The target is a bacterial phosphotyrosine protein phosphatase I domain-containing protein.

Target sequence: MKKVLFVCTQNRLRSPTAENVFSSYSGIRVKSAGLNAHAKVHLTSDLIGWSDIIFAMEKSQLEKIKKKYSEKLKGKKVICHNIPDEYDFMQPQLIEILKEKVPRHLKSLKRKSRSLFRNGF

Starting minibinder: MEAFYRRIMRRVRTASEDEFRRLAFLFYEGFEEAELSSRAEKRRRYRQVRELNRAHRRYMRAQRQ

Every structure and binding effect here is a computational prediction, not a measurement.

## Round 1

Problem: What does Glu29→Asn do in the binder's second helix?

Solution: Predicted affinity falls sharply. Glu29 forms a salt bridge with target Arg118, whereas Asn hydrogen-bonds to target Arg111 and rests against Phe117. A short, neutral, polar side chain seems a poor fit here. The starting design remains the parent sequence.

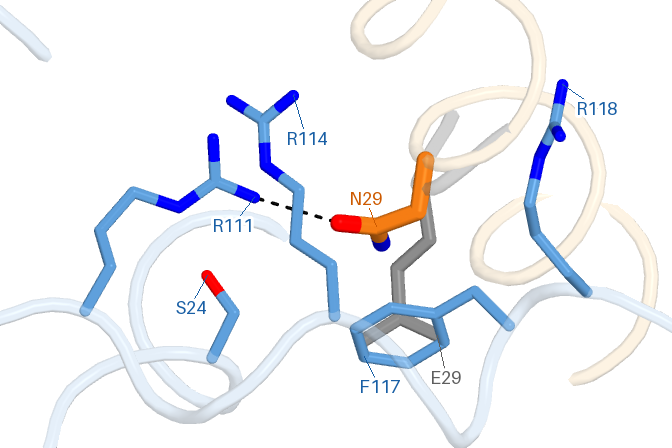
Glu29→Asn near target Arg111, Phe117 and Arg118, with the old side chain gray, the new one orange and target residues blue. Only one of the repeated predictions is pictured each time, with dashes for its possible hydrogen bonds; a bond that most other predictions lack is treated as absent in the text.

## Round 2

Problem: How does Ala24→Met, in the same helix, fare?

Solution: It is predicted to bind more tightly. Ala reaches only target Phe89, while Met also reaches Met90, probably covering more hydrophobic surface. Binder Arg21 loses a hydrogen bond to target Asn11, and binder Val49 leaves Met90. Met24 is carried forward.

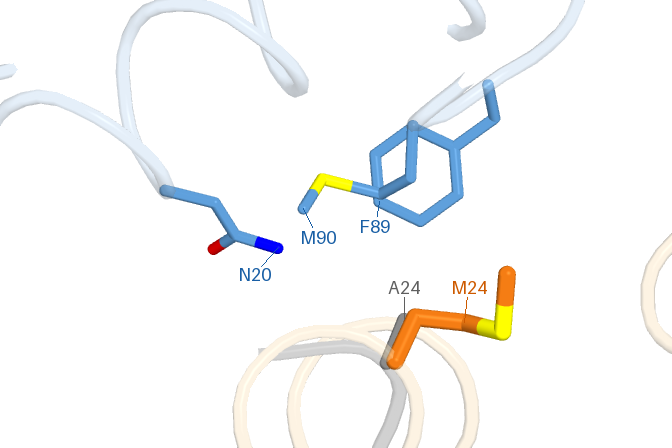
Ala24→Met beside target Phe89 and Met90.

## Round 3

Problem: What follows from Arg11→Val in helix 1, with Leu26→Gln, Glu29→Gln and Glu32→Gln in helix 2?

Solution: The modelled interaction gets weaker. Binder positions 11 and 26 let go of target Phe121. Glu29, which in this parent hydrogen-bonds to target Ser24, becomes a Gln that only grazes Arg114. Uncharged Gln32 gives up salt bridges with target Lys99 and Arg111. Any of these losses could contribute, and none of the substitutions is kept.

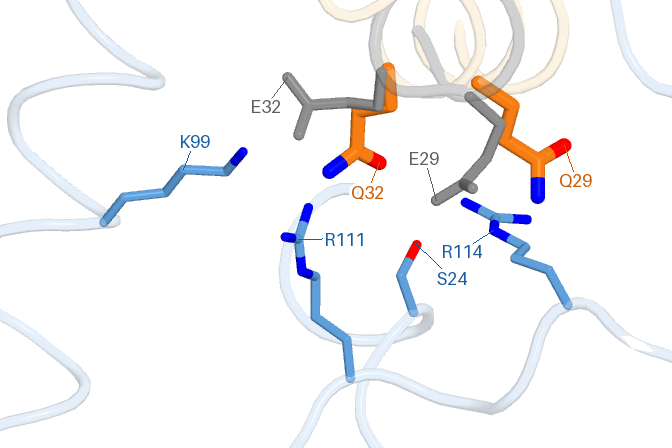
Glu32→Gln and Glu29→Gln with target Ser24, Lys99, Arg111 and Arg114.

## Round 4

Problem: How does binding respond to Arg57→Pro in helix 3?

Solution: The substitution is predicted to diminish binding. The salt bridge to target Asp88 disappears, and proline may also strain the helix. A new contact between binder Tyr59 and target Arg12 apparently cannot compensate. Arg57 stays.

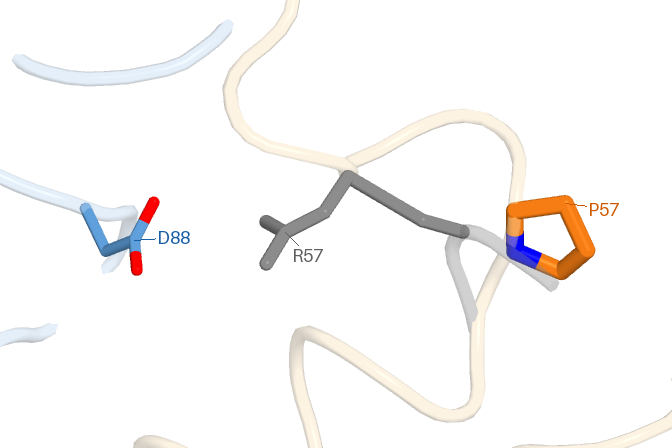
Arg57→Pro near target Asp88.

## Round 5

Problem: What do Arg21→Tyr and Glu33→Lys do together in helix 2?

Solution: The variant is predicted to bind more weakly. Tyr21 still lies against target Pro16, Lys40 and Phe89, but trades hydrogen bonds to Asn11 and Asn20 for one to the Arg12 backbone. Lys33 keeps contact with target Arg114 and adds Leu116, though it may be repelled by the arginine. The effects cannot be separated, and the parent stands.

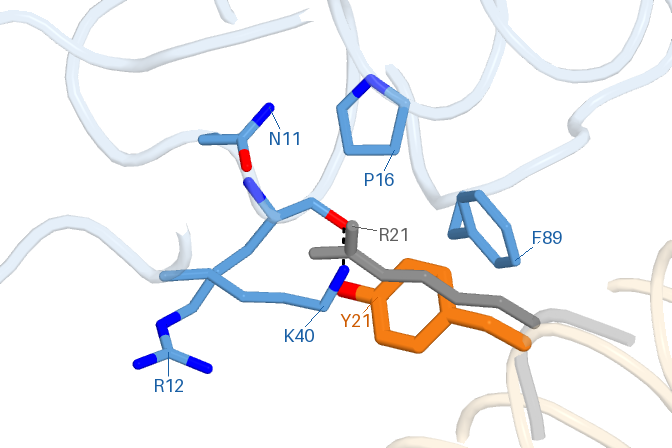
Arg21→Tyr among target Asn11, Arg12, Pro16, Lys40 and Phe89.

## Round 6

Problem: What is the effect of Phe20→Glu in helix 2?

Solution: Predicted affinity falls steeply, and the binder can no longer be placed reliably. Phe20 packs against target Phe89, so putting a charge in its place probably spoils an important hydrophobic contact. Phe20 is retained.

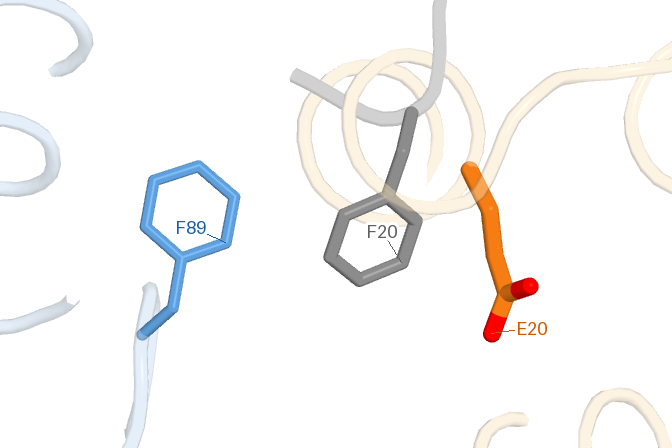
Phe20→Glu beside target Phe89.

## Round 7

Problem: How does Glu29→Leu in helix 2 fare with Tyr46→Ala in helix 3?

Solution: The pair is predicted to boost binding. Leu29 exchanges the hydrogen bond to target Ser24 for nonpolar packing on Phe117, and binder Phe25 gains contact with target Ser23 and Ser24. Ala46 only brushes target Pro92, where Tyr rested. Leucine against an aromatic ring is a plausible source of the gain, but neither substitution is tested alone. Both enter the parent sequence.

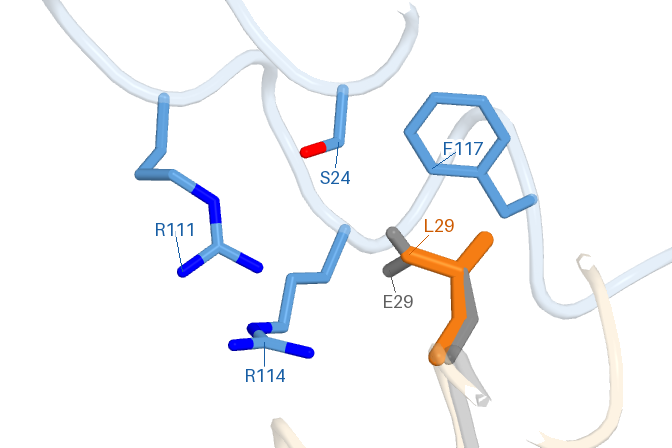
Glu29→Leu near target Ser24, Arg111, Arg114 and Phe117.

## Round 8

Problem: What does Phe4→Leu do in helix 1?

Solution: Predicted affinity is essentially unchanged. Both side chains touch target Phe121, suggesting that an aromatic ring is unnecessary here. Binder Phe25 slips away from target Ser23 at no evident cost. The parent keeps Phe4.

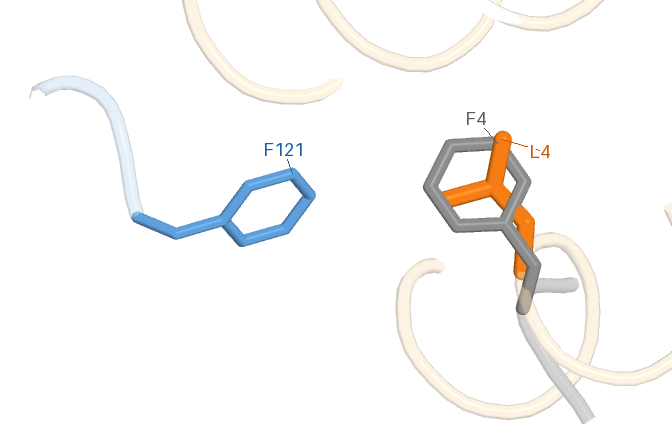
Phe4→Leu beside target Phe121.

## Round 9

Problem: What happens with Met24→Pro, Phe25→Leu and Leu29→Glu in helix 2, plus Ala46→Arg in helix 3?

Solution: The modelled interaction gets much weaker, with no dependable binding arrangement. In the parent, Met24 covers target Phe89 and Met90, Phe25 meets Asn20, Ser23 and Ser24, and Leu29 meets Phe117. A mid-helix proline is a likely suspect, although no single substitution can be blamed. The set is dropped.

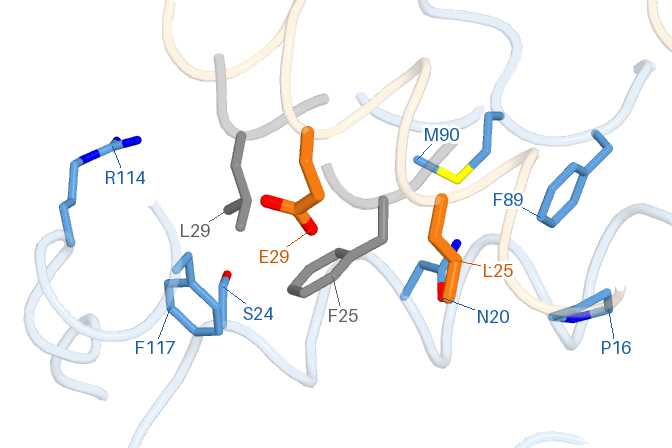
Phe25→Leu and Leu29→Glu, overlaid on the parent's pose, near target Asn20, Ser24 and Phe117.

## Round 10

Problem: How do Phe25→Leu and Tyr28→Glu in helix 2, Glu35→Gly in a loop and Arg45→Tyr in helix 3 fare?

Solution: Predicted affinity rises. Glu28 loses Tyr's contact with target Val21 but keeps Met90 and Ile95, and its negative charge pairs with Lys99 and Arg111. Leu25 keeps target Asn20 and Ser24, swapping Ser23 for Phe117. Tyr45 picks up target Pro92, while position 35 has no stable contact either way. Elsewhere, binder Glu17 replaces binder Asp18 as the partner of target Lys40, and binder Leu23 reaches target Phe121. The charge pairing looks helpful, but credit belongs to the group, and all four are carried forward.

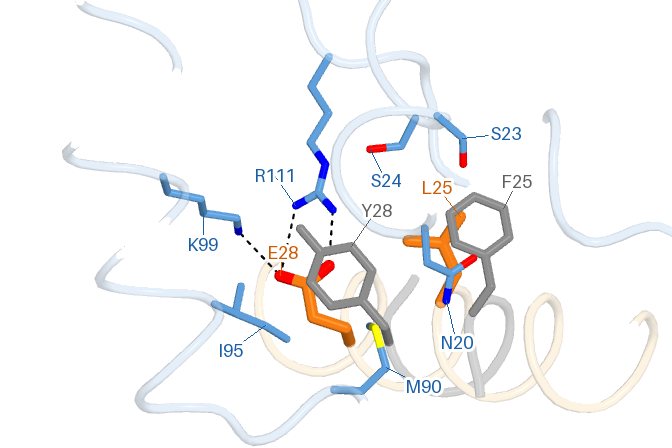
Tyr28→Glu and Phe25→Leu with target Asn20, Ser24, Met90, Ile95, Lys99 and Arg111.

## Round 11

Problem: What do Met24→Tyr and Leu29→Arg do in helix 2?

Solution: They are predicted to diminish binding greatly, leaving the binder's position uncertain. Rigid Tyr may not fit where flexible Met meets target Phe89 and Met90. Arg29 would put a positive charge where Leu lies against target Arg111 and Phe117. Neither is adopted.

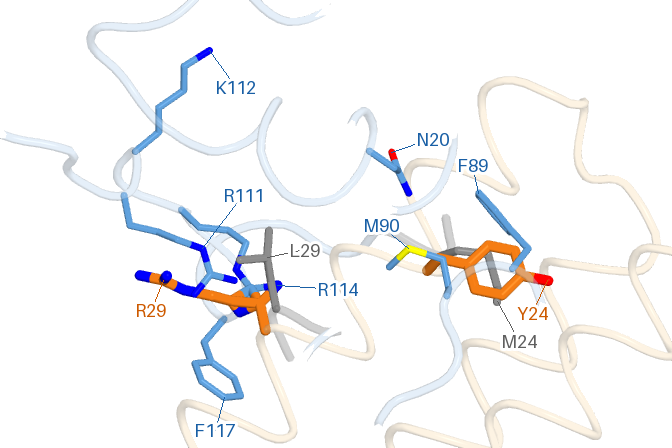
Leu29→Arg and Met24→Tyr near target Phe89, Met90, Arg111 and Phe117.

## Round 12

Problem: What follows from Ile8→Asp, Arg21→Leu, Leu29→Met and Val49→Thr, spread over all three helices?

Solution: The variant is predicted to bind far more weakly, and no trustworthy complex emerges. Asp8 and Thr49 bring polarity to sites that pack on target Phe121 and Pro92, respectively. The parent's contacts from Arg21 to target Asn20 and Phe89, and from Leu29 to Arg111 and Phe117, are also at stake. The cause is unresolved, and the parent stands.

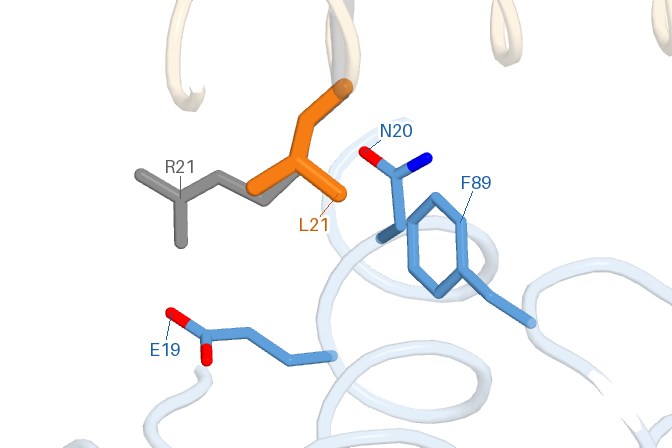
Arg21→Leu, overlaid on the parent's pose, near target Glu19, Asn20 and Phe89.

## Round 13

Problem: How does Arg7→Tyr in helix 1 fare with Tyr45→Glu, Ala46→Ser and Asn53→Ser in helix 3?

Solution: Predicted affinity drops heavily, and the docking becomes unreliable. Arg7 and Ala46 make only glancing contacts in the parent. The likelier costs are replacing Tyr45, which rests on target Pro92, and Asn53, which touches target Asp88 and hydrogen-bonds to the Phe89 backbone. All four are discarded.

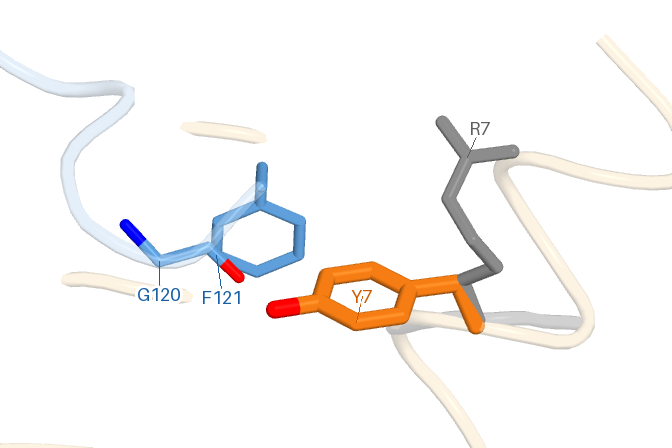
Arg7→Tyr, overlaid on the parent's pose, near target Gly120 and Phe121.

## Round 14

Problem: What results from Glu28→His in helix 2, with Ala46→Tyr, Asn53→Ala and Arg57→Asn in helix 3?

Solution: The modelled interaction gets far weaker, and the binder shifts. His28 still touches target Met90 and Ile95 but lacks the salt bridges to Lys99 and Arg111. Ala53 and Asn57 release target Asp88, and the Phe89 backbone bond goes too. Tyr46 packs on target Pro92, apparently too little to offset these polar losses. The parent is retained.

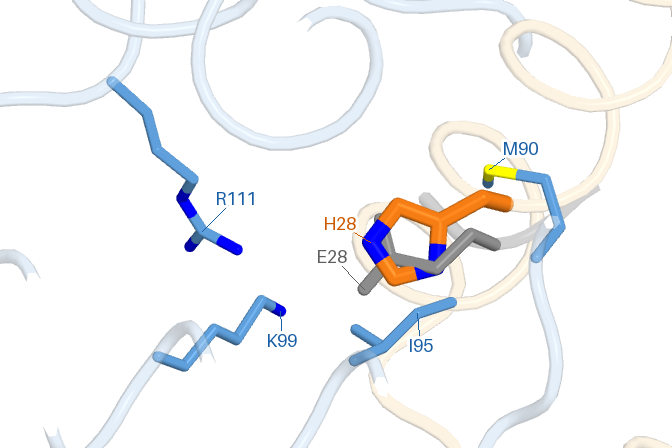
Glu28→His with target Met90, Ile95, Lys99 and Arg111.

## Round 15

Problem: What do Leu23→Arg, Glu28→Asp and Gly30→Tyr in helix 2 do alongside Asn53→Phe in helix 3?

Solution: Binding is predicted to be much weaker, with no convincing placement. Arg23 puts a charge where Leu meets target Phe121, and Asp28 may be too short to reach target Lys99 and Arg111. Tyr30 could crowd target Arg114, while the Phe53 side chain cannot hydrogen-bond to the target's Phe89 backbone. These remain possibilities, and nothing is kept.

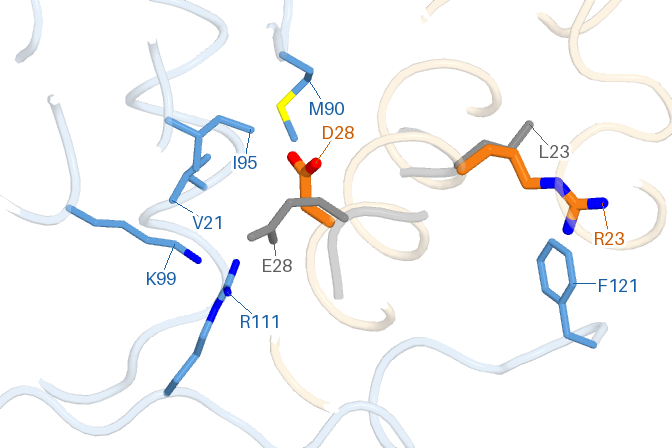
Glu28→Asp and Leu23→Arg, overlaid on the parent's pose, near target Lys99, Arg111 and Phe121.

## Round 16

Problem: How do Leu25→Thr and Glu28→Tyr fare in helix 2?

Solution: Predicted affinity falls a long way. Thr25 hydrogen-bonds to target Asn20 but abandons Leu's packing on Asn20, Ser24 and Phe117. Tyr28 regains target Val21 and keeps Met90 and Ile95, yet forfeits the salt bridges to Lys99 and Arg111. Either loss may matter, and the parent stands.

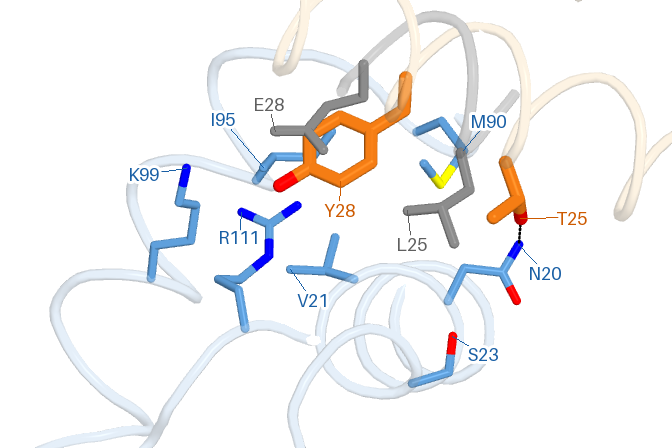
Glu28→Tyr and Leu25→Thr with target Asn20, Val21, Met90, Ile95, Lys99 and Arg111.

## What the target wants

The best design comes from round 10: MEAFYRRIMRRVRTASEDEFRRLMLLFELGFEEAGLSSRAEKRRYARQVRELNRAHRRYMRAQRQ

It carries Ala24→Met, Phe25→Leu, Tyr28→Glu, Glu29→Leu, Glu35→Gly, Arg45→Tyr and Tyr46→Ala. It is predicted to bind far more tightly than the starting design, with a confidently modelled interface.

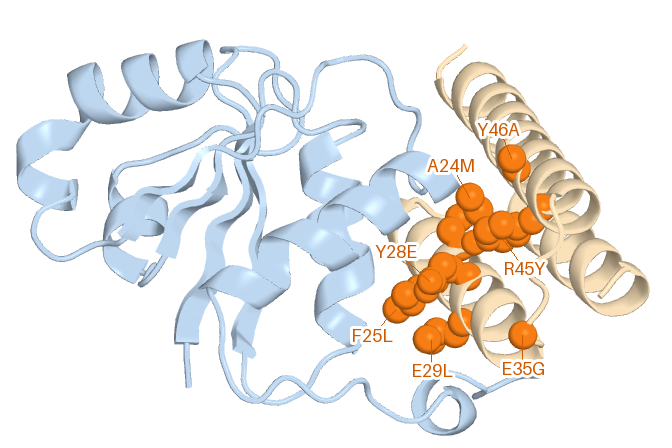
The final complex, with the target pale blue, the binder pale orange and side chains that differ from the start as orange spheres.

The predictions favor a hydrophobic face on binder helix 2: Phe20 and Met24 against target Phe89, with Met24 extending to Met90, and Leu25 and Leu29 against target Phe117. Binder Ile8, Leu23 and Leu26 gather around target Phe121, while Tyr45 and Val49 cover target Pro92.

Around this packing, they favor complementary polar groups: binder Glu28 and Glu32 facing target Lys99 and Arg111, Glu33 facing Arg114, Arg57 facing Asp88, and Asn53 bonding to the target's Phe89 backbone. Single substitutions support Phe20, Met24 and Arg57, while the other preferences rest on grouped changes or modelled contacts.

The predictions disfavor Glu at binder position 20, Asn at 29 and Pro at 57. More tentatively, they argue against a proline within helix 2, polar replacements on its hydrophobic face, and removing the acidic side chains that meet target Lys99 and Arg111.